# Editing an antibody Fv against ArfGAP with dual PH domains 2

The target was primate ArfGAP with dual PH domains 2, possibly a single domain of it: MGDRERNKKRLLELLQAAGTGNAHCADCGAADPDWASYKLGIFICLNCSGVHRNFPDISKVKSVRLDFWDDSIVEGLKGTMDSS

The starting Fv, numbered sequentially along each chain, was: VH: QVQLQESGPGLVKPSETLSLTCTVSGGGSISGFQLWGWIRQPPGKGLEWIGSILTRGLTKYNPSLKSRVTISVDTSKNQFSLKMNSMTAADTAVYYCARFEVYFSEDSPYYSTLYIEYWGQGTLVTVSS VL: QSALTQPPSVSGAPGQRVAISCTGSSANIGAGTAVHWYQQLPRTAPKLLIYGNDKRPSGVPDRFSGSQSGTSASLVITGLQPEDEADYFCQSRYSESYVLVFGTGTKVTVL

All structures and outcomes here came from prediction, not from measurement.

1. VH Y110→D / VH S112→V sent computed binding sharply down, and the starting design remained the parent. VH S112 had rested against target G50 and hydrogen-bonded to its backbone and to target N54, while VH Y110 only grazed target R53. The variant could not be placed reliably. Valine has no hydroxyl to make such bonds, a plausible cause, though the new aspartate may also have contributed.

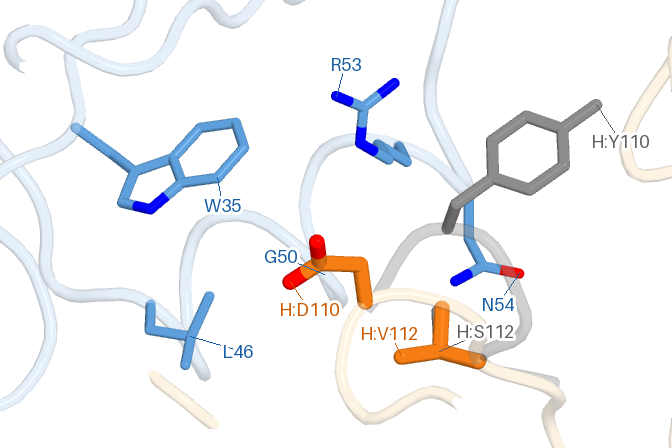
VH Y110→D / VH S112→V laid onto the parent's pose near target G50, R53 and N54, with old side chains gray, new ones orange and target residues blue. Dashes in these pictures mark polar contacts in a single prediction; the text counts only contacts that most of the models share.

2. VH F104→R / VH Y110→F gave a poorer predicted binder and was dropped. VH F104 had lain against target helix residues N47 and G50; arginine reached L46 and hydrogen-bonded to N47 but left G50. VH F110 stayed marginal to target R53. Elsewhere, VH P109 gained target R53 and VH L54 lost target F55. The new hydrogen bond may not have repaid the loss of a flat ring against the helix.

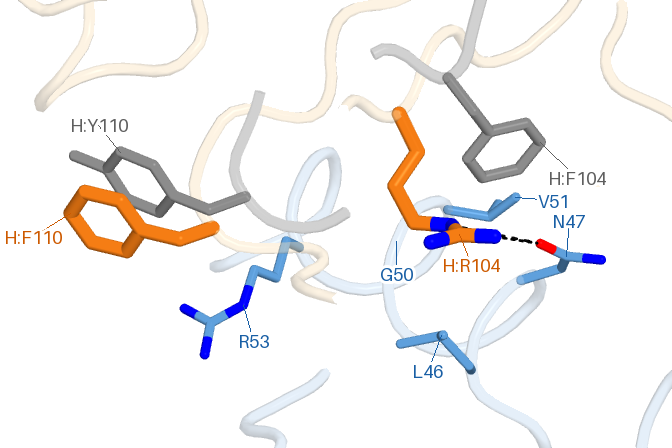
VH F104→R / VH Y110→F with target L46, N47, G50 and R53.

3. VH K60→R / VH Y110→H was inferior by the score, so the parent stood. Arginine kept the lysine's packing against target F55 and P56 and its salt bridge to D57, and histidine made fuller contact with target R53. The one loss was between VH L58 and target H52, so the contacts did little to explain the result.

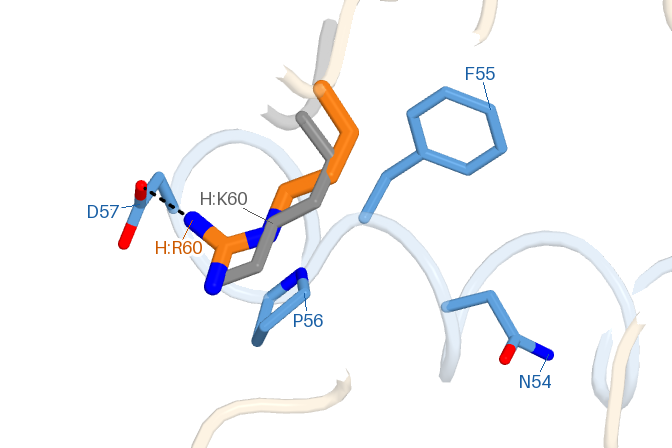
VH K60→R beside target F55, P56 and D57.

4. VH L114→T was predicted to weaken binding and was not kept. Leucine had packed against target N54, which the shorter, more polar threonine scarcely reached. VH F104 gained target L46, but VH S52 lost target F55, VH L58 lost target H52, and VH K60 lost its salt bridge to target D57. Leucine's reach probably both covered N54 and helped seat the wider interface.

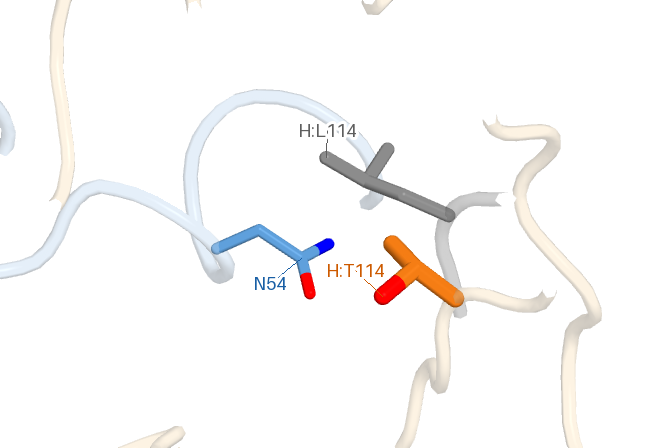
VH L114→T beside target N54.

5. VH L58→I / VH Y110→G made a far poorer predicted binder and was discarded. VH L58 had nestled among target L40, H52, F55 and I58, a largely hydrophobic patch, while VH Y110 only brushed target R53. No trustworthy complex emerged for the variant. Isoleucine branches closer to the backbone and may have fitted the patch less well, and glycine may have loosened CDR-H3; this round could not separate the two.

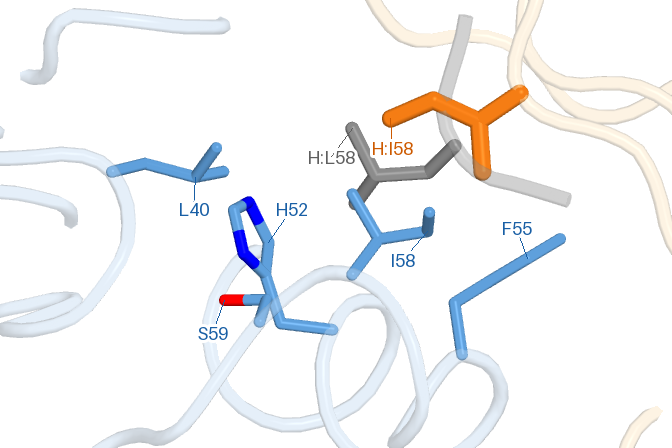
VH L58→I among target L40, H52, F55 and I58.

6. VH R56→K was predicted to be tolerated, with about the same score, and the parent was retained. Lysine formed a salt bridge to target D27 just as arginine had. Either long, positively charged side chain appeared able to pair with this acidic loop residue from CDR-H2.

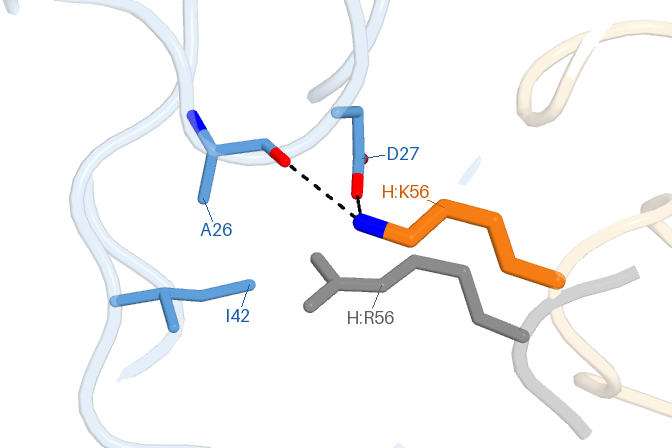
VH R56→K near target A26, D27 and I42.

7. With VH F104→Y, computed binding went down, and phenylalanine stayed. The ring's contacts on the target helix shifted from N47 and G50 to L46 and N47. Glycine leaves the helix backbone exposed for close packing, and the added hydroxyl may have displaced the ring from that spot. Arginine had lost the same contact in round 2.

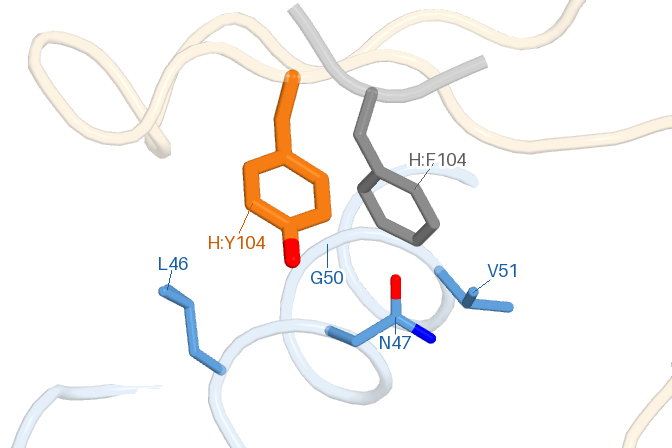
VH F104→Y against target L46, N47, G50 and V51.

8. VH P109→N / VL Y98→L was predicted to be severely damaging and was set aside. In the parent, VH P109 touched target L46, and VL Y98 spread across target R53, N54 and P56. The variant's placement was too uncertain to read new contacts. Losing proline's rigidity in CDR-H3, the broad ring in CDR-L3, or both could have been responsible.

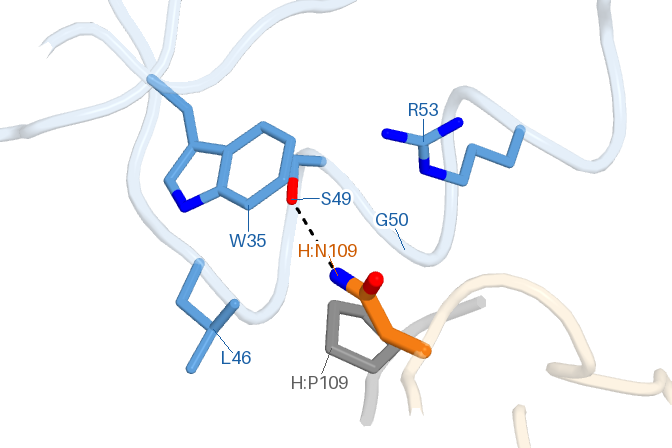
VH P109→N near target W35, L46 and R53.

9. VH R56→S / VH L58→I lowered computed binding, leaving the parent in place. Serine gave up the salt bridge to target D27, and isoleucine kept target F55 and I58 but lost L40 and H52. VH K60 and VH K66 also lost their bridges to target D57, although VH F104 gained target L46. Reduced charge pairing and thinner packing were both plausible causes. Since this variant could be placed, isoleucine alone probably did not explain round 5.

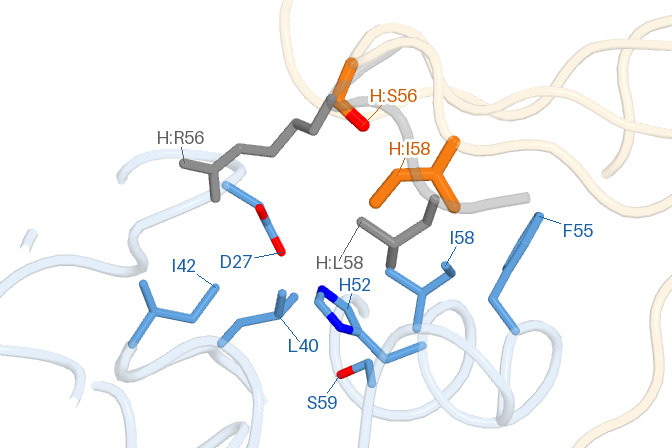
VH R56→S / VH L58→I with target D27, L40, H52, F55 and I58.

10. VH R56→W / VH T59→R was a poorer predicted binder and went no further. Tryptophan only skimmed target D27, where arginine had made a salt bridge. The new VH R59, like the threonine before it, hardly touched target F55 and I58. A charge pair had apparently been lost without useful packing in return.

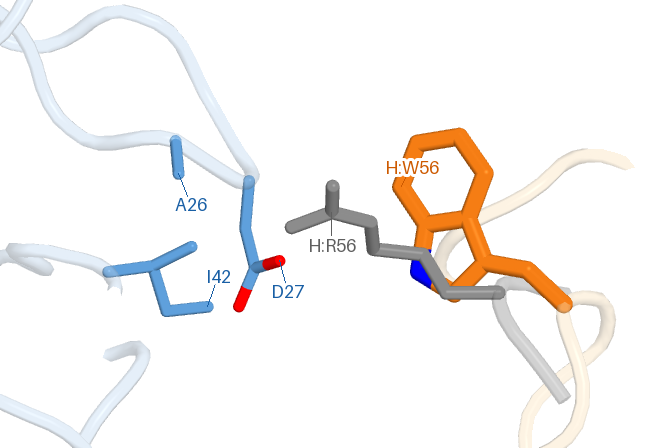
VH R56→W near target A26, D27 and I42.

11. VH T113→S / VL L100→Q raised computed binding and became the parent. Serine brushed target N54 as threonine had, and glutamine came lightly against the same residue, where leucine had made no lasting contact. VH Y110 gained a backbone hydrogen bond with target R53, while VH K66 lost its salt bridge to target D57. The benefit may have come from resettling CDR-H3 or from more polar surroundings for target N54; neither edit was tested alone.

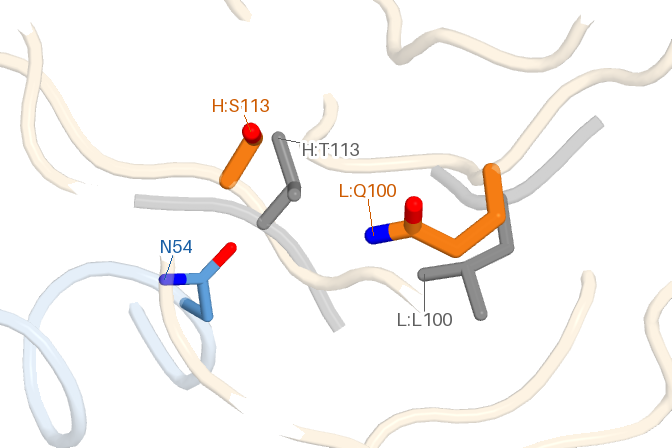
VH T113→S / VL L100→Q around target N54.

12. VL Y98→I was inferior to the new parent by the score and was dropped. Isoleucine held on to target N54 and P56 but lost the tyrosine's contact with R53. Renewed contacts of VH K66 with target D57 and VH P109 with target L46 did not compensate. An aromatic ring seemed better able to span this stretch, where the target's helix runs into a loop.

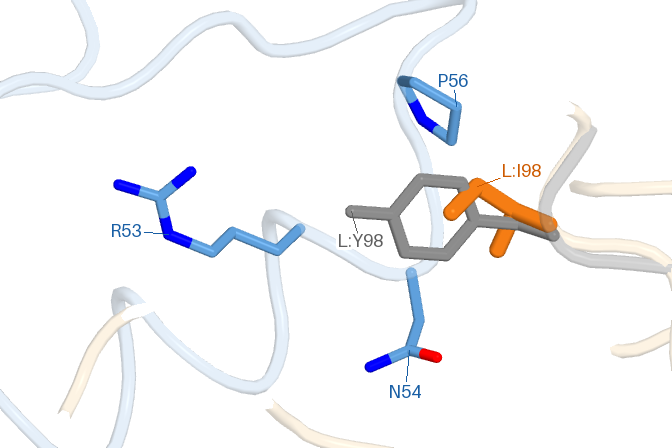
VL Y98→I beside target R53, N54 and P56.

13. VH F33→G was predicted to strengthen binding and was carried forward. This CDR-H1 phenylalanine had packed against target D27, C48 and V51; glycine instead made a backbone-to-backbone hydrogen bond with D27. VH R56 gained a hydrogen bond to the backbone of target A26, VH L54 reached target H52, and VH V102 reached target G50. Meanwhile, VH L58 and VH S112 lost their packing with H52 and G50 respectively, and VH K60 its bridge to target D57. Removing the ring probably let the backbones approach more closely.

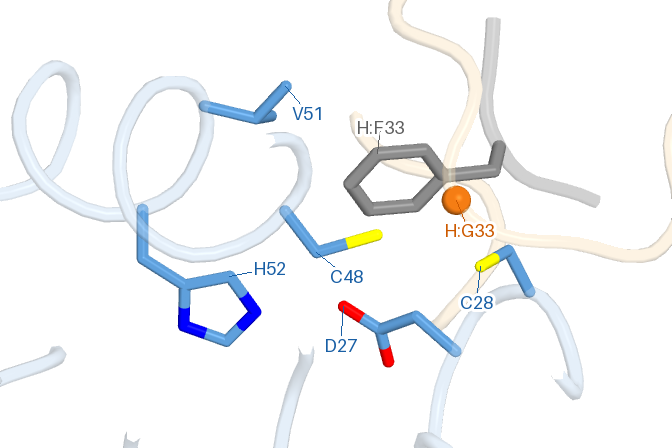
VH F33→G with target D27, C48, V51 and H52.

14. VH L54→M / VH R56→V left computed binding about level, and the parent stayed. Methionine kept target V51, H52 and F55 and added D27 and C48. Valine still touched target D27 but lost the salt bridge and the hydrogen bond to A26. VH L58 regained target H52, and VH S112 its packing with target G50. Broader packing may have offset the missing polar bonds.

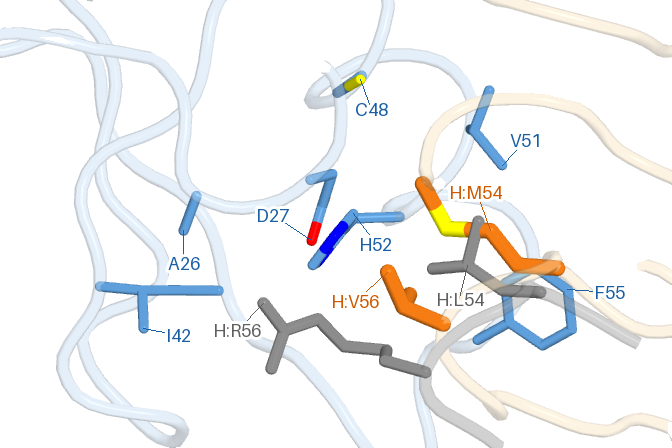
VH L54→M / VH R56→V among target A26, D27, C48, V51, H52 and F55.

15. VH L35→A / VH V102→P was predicted to be damaging and was not adopted. Alanine kept target F55 but no longer reached V51, while proline kept target V51 but left G50. The backbone bond between VH G33 and target D27 also disappeared. Gains elsewhere, including the bridge from VH K60 to target D57, apparently could not make up for this and the sparser cover of the helix.

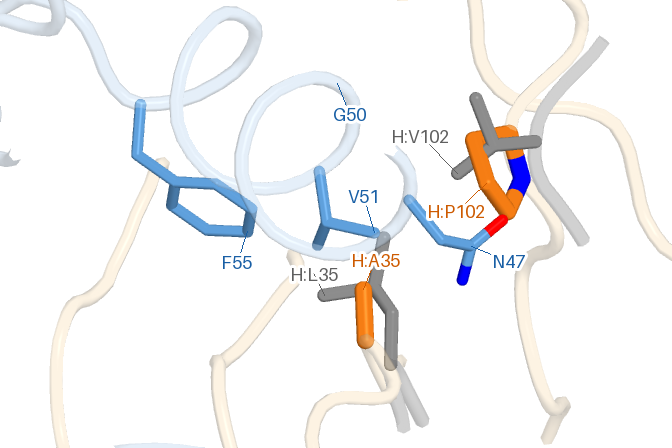
VH L35→A / VH V102→P near target G50, V51 and F55.

16. VH L35→V / VL Y98→F was superior by the score and became the parent. Valine retained leucine's contacts with target V51 and F55, and phenylalanine retained tyrosine's with target R53, N54 and P56. The gains lay elsewhere: VH S52 met target F55, VH K60 bridged to target D57, and VH S112 packed against target G50. Slightly smaller side chains may have allowed their neighbours to settle closer.

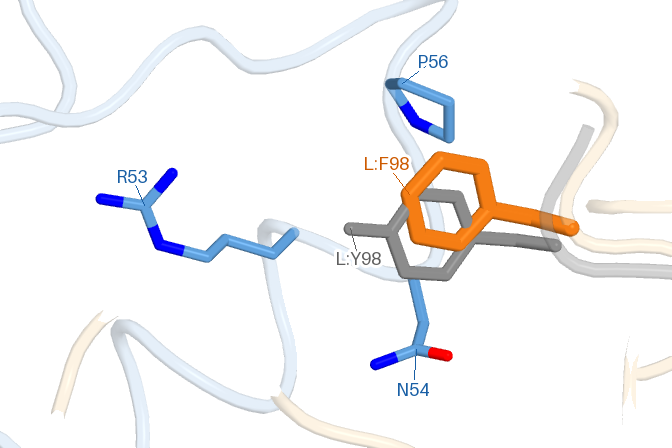
VL Y98→F beside target R53, N54 and P56.

17. VH I30→S / VL F98→Y made little difference to computed binding, so the parent was kept. Neither residue at VH 30 steadily engaged the target, and tyrosine covered target R53, N54 and P56 as phenylalanine had. The hydroxyl thus seemed unimportant, hinting that VH L35→V mattered more in round 16, though the accompanying edit left that unproven.

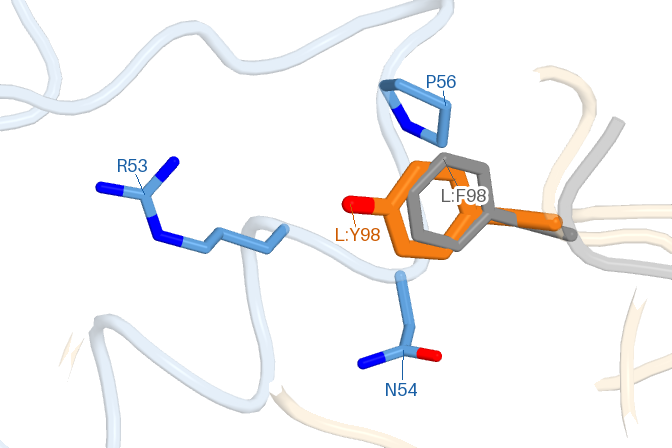
VL F98→Y beside target R53, N54 and P56.

The best design came from round 16 and carried VH F33→G / VH L35→V / VH T113→S / VL Y98→F / VL L100→Q. It was a far better predicted binder than the start, with a confidently modelled interface. Its sequence was: VH: QVQLQESGPGLVKPSETLSLTCTVSGGGSISGGQVWGWIRQPPGKGLEWIGSILTRGLTKYNPSLKSRVTISVDTSKNQFSLKMNSMTAADTAVYYCARFEVYFSEDSPYYSSLYIEYWGQGTLVTVSS VL: QSALTQPPSVSGAPGQRVAISCTGSSANIGAGTAVHWYQQLPRTAPKLLIYGNDKRPSGVPDRFSGSQSGTSASLVITGLQPEDEADYFCQSRYSESFVQVFGTGTKVTVL

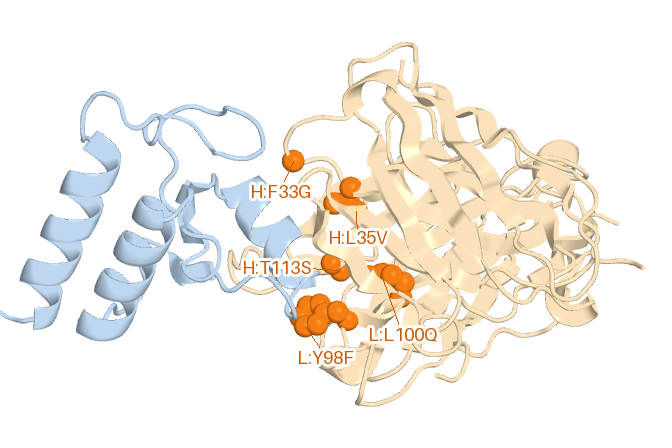
The whole final complex, with the target pale blue, the binder pale orange and side chains that differ from the start as orange spheres.

The predictions favored close, mostly hydrophobic cover of the target helix from L46 to N54 and the loop after it. VH V35, L54 and L58 gathered around target F55, with the first two also meeting V51, while VH V102 and F104 covered target G50. Phenylalanine was preferred to tyrosine at VH 104. Target N54 was held by the small hydrogen-bonding VH S112, by VH L114, where leucine outperformed threonine, and by VL 98, where either phenylalanine or tyrosine served.

Around that core, the favored design paired positive side chains with the target's acidic loops: VH R56 with D27 and VH K60 with D57. Lysine also served at VH 56, but losing the charge was tolerated only alongside VH L54→M. Glycine was preferred to a bulky ring at VH 33, and VH S113 and VL Q100 were favored as a pair. In the final model, VH P109 and Y110 lay against target W35, and the tyrosine hydrogen-bonded to target D67.

The predictions argued against removing the ring at VL 98, shortening VH L114 or making VH 104 more polar. On the weaker evidence of paired edits, they also discouraged replacing VH L58, P109, Y110 or S112, and trimming VH 35 to alanine alongside a proline at VH 102.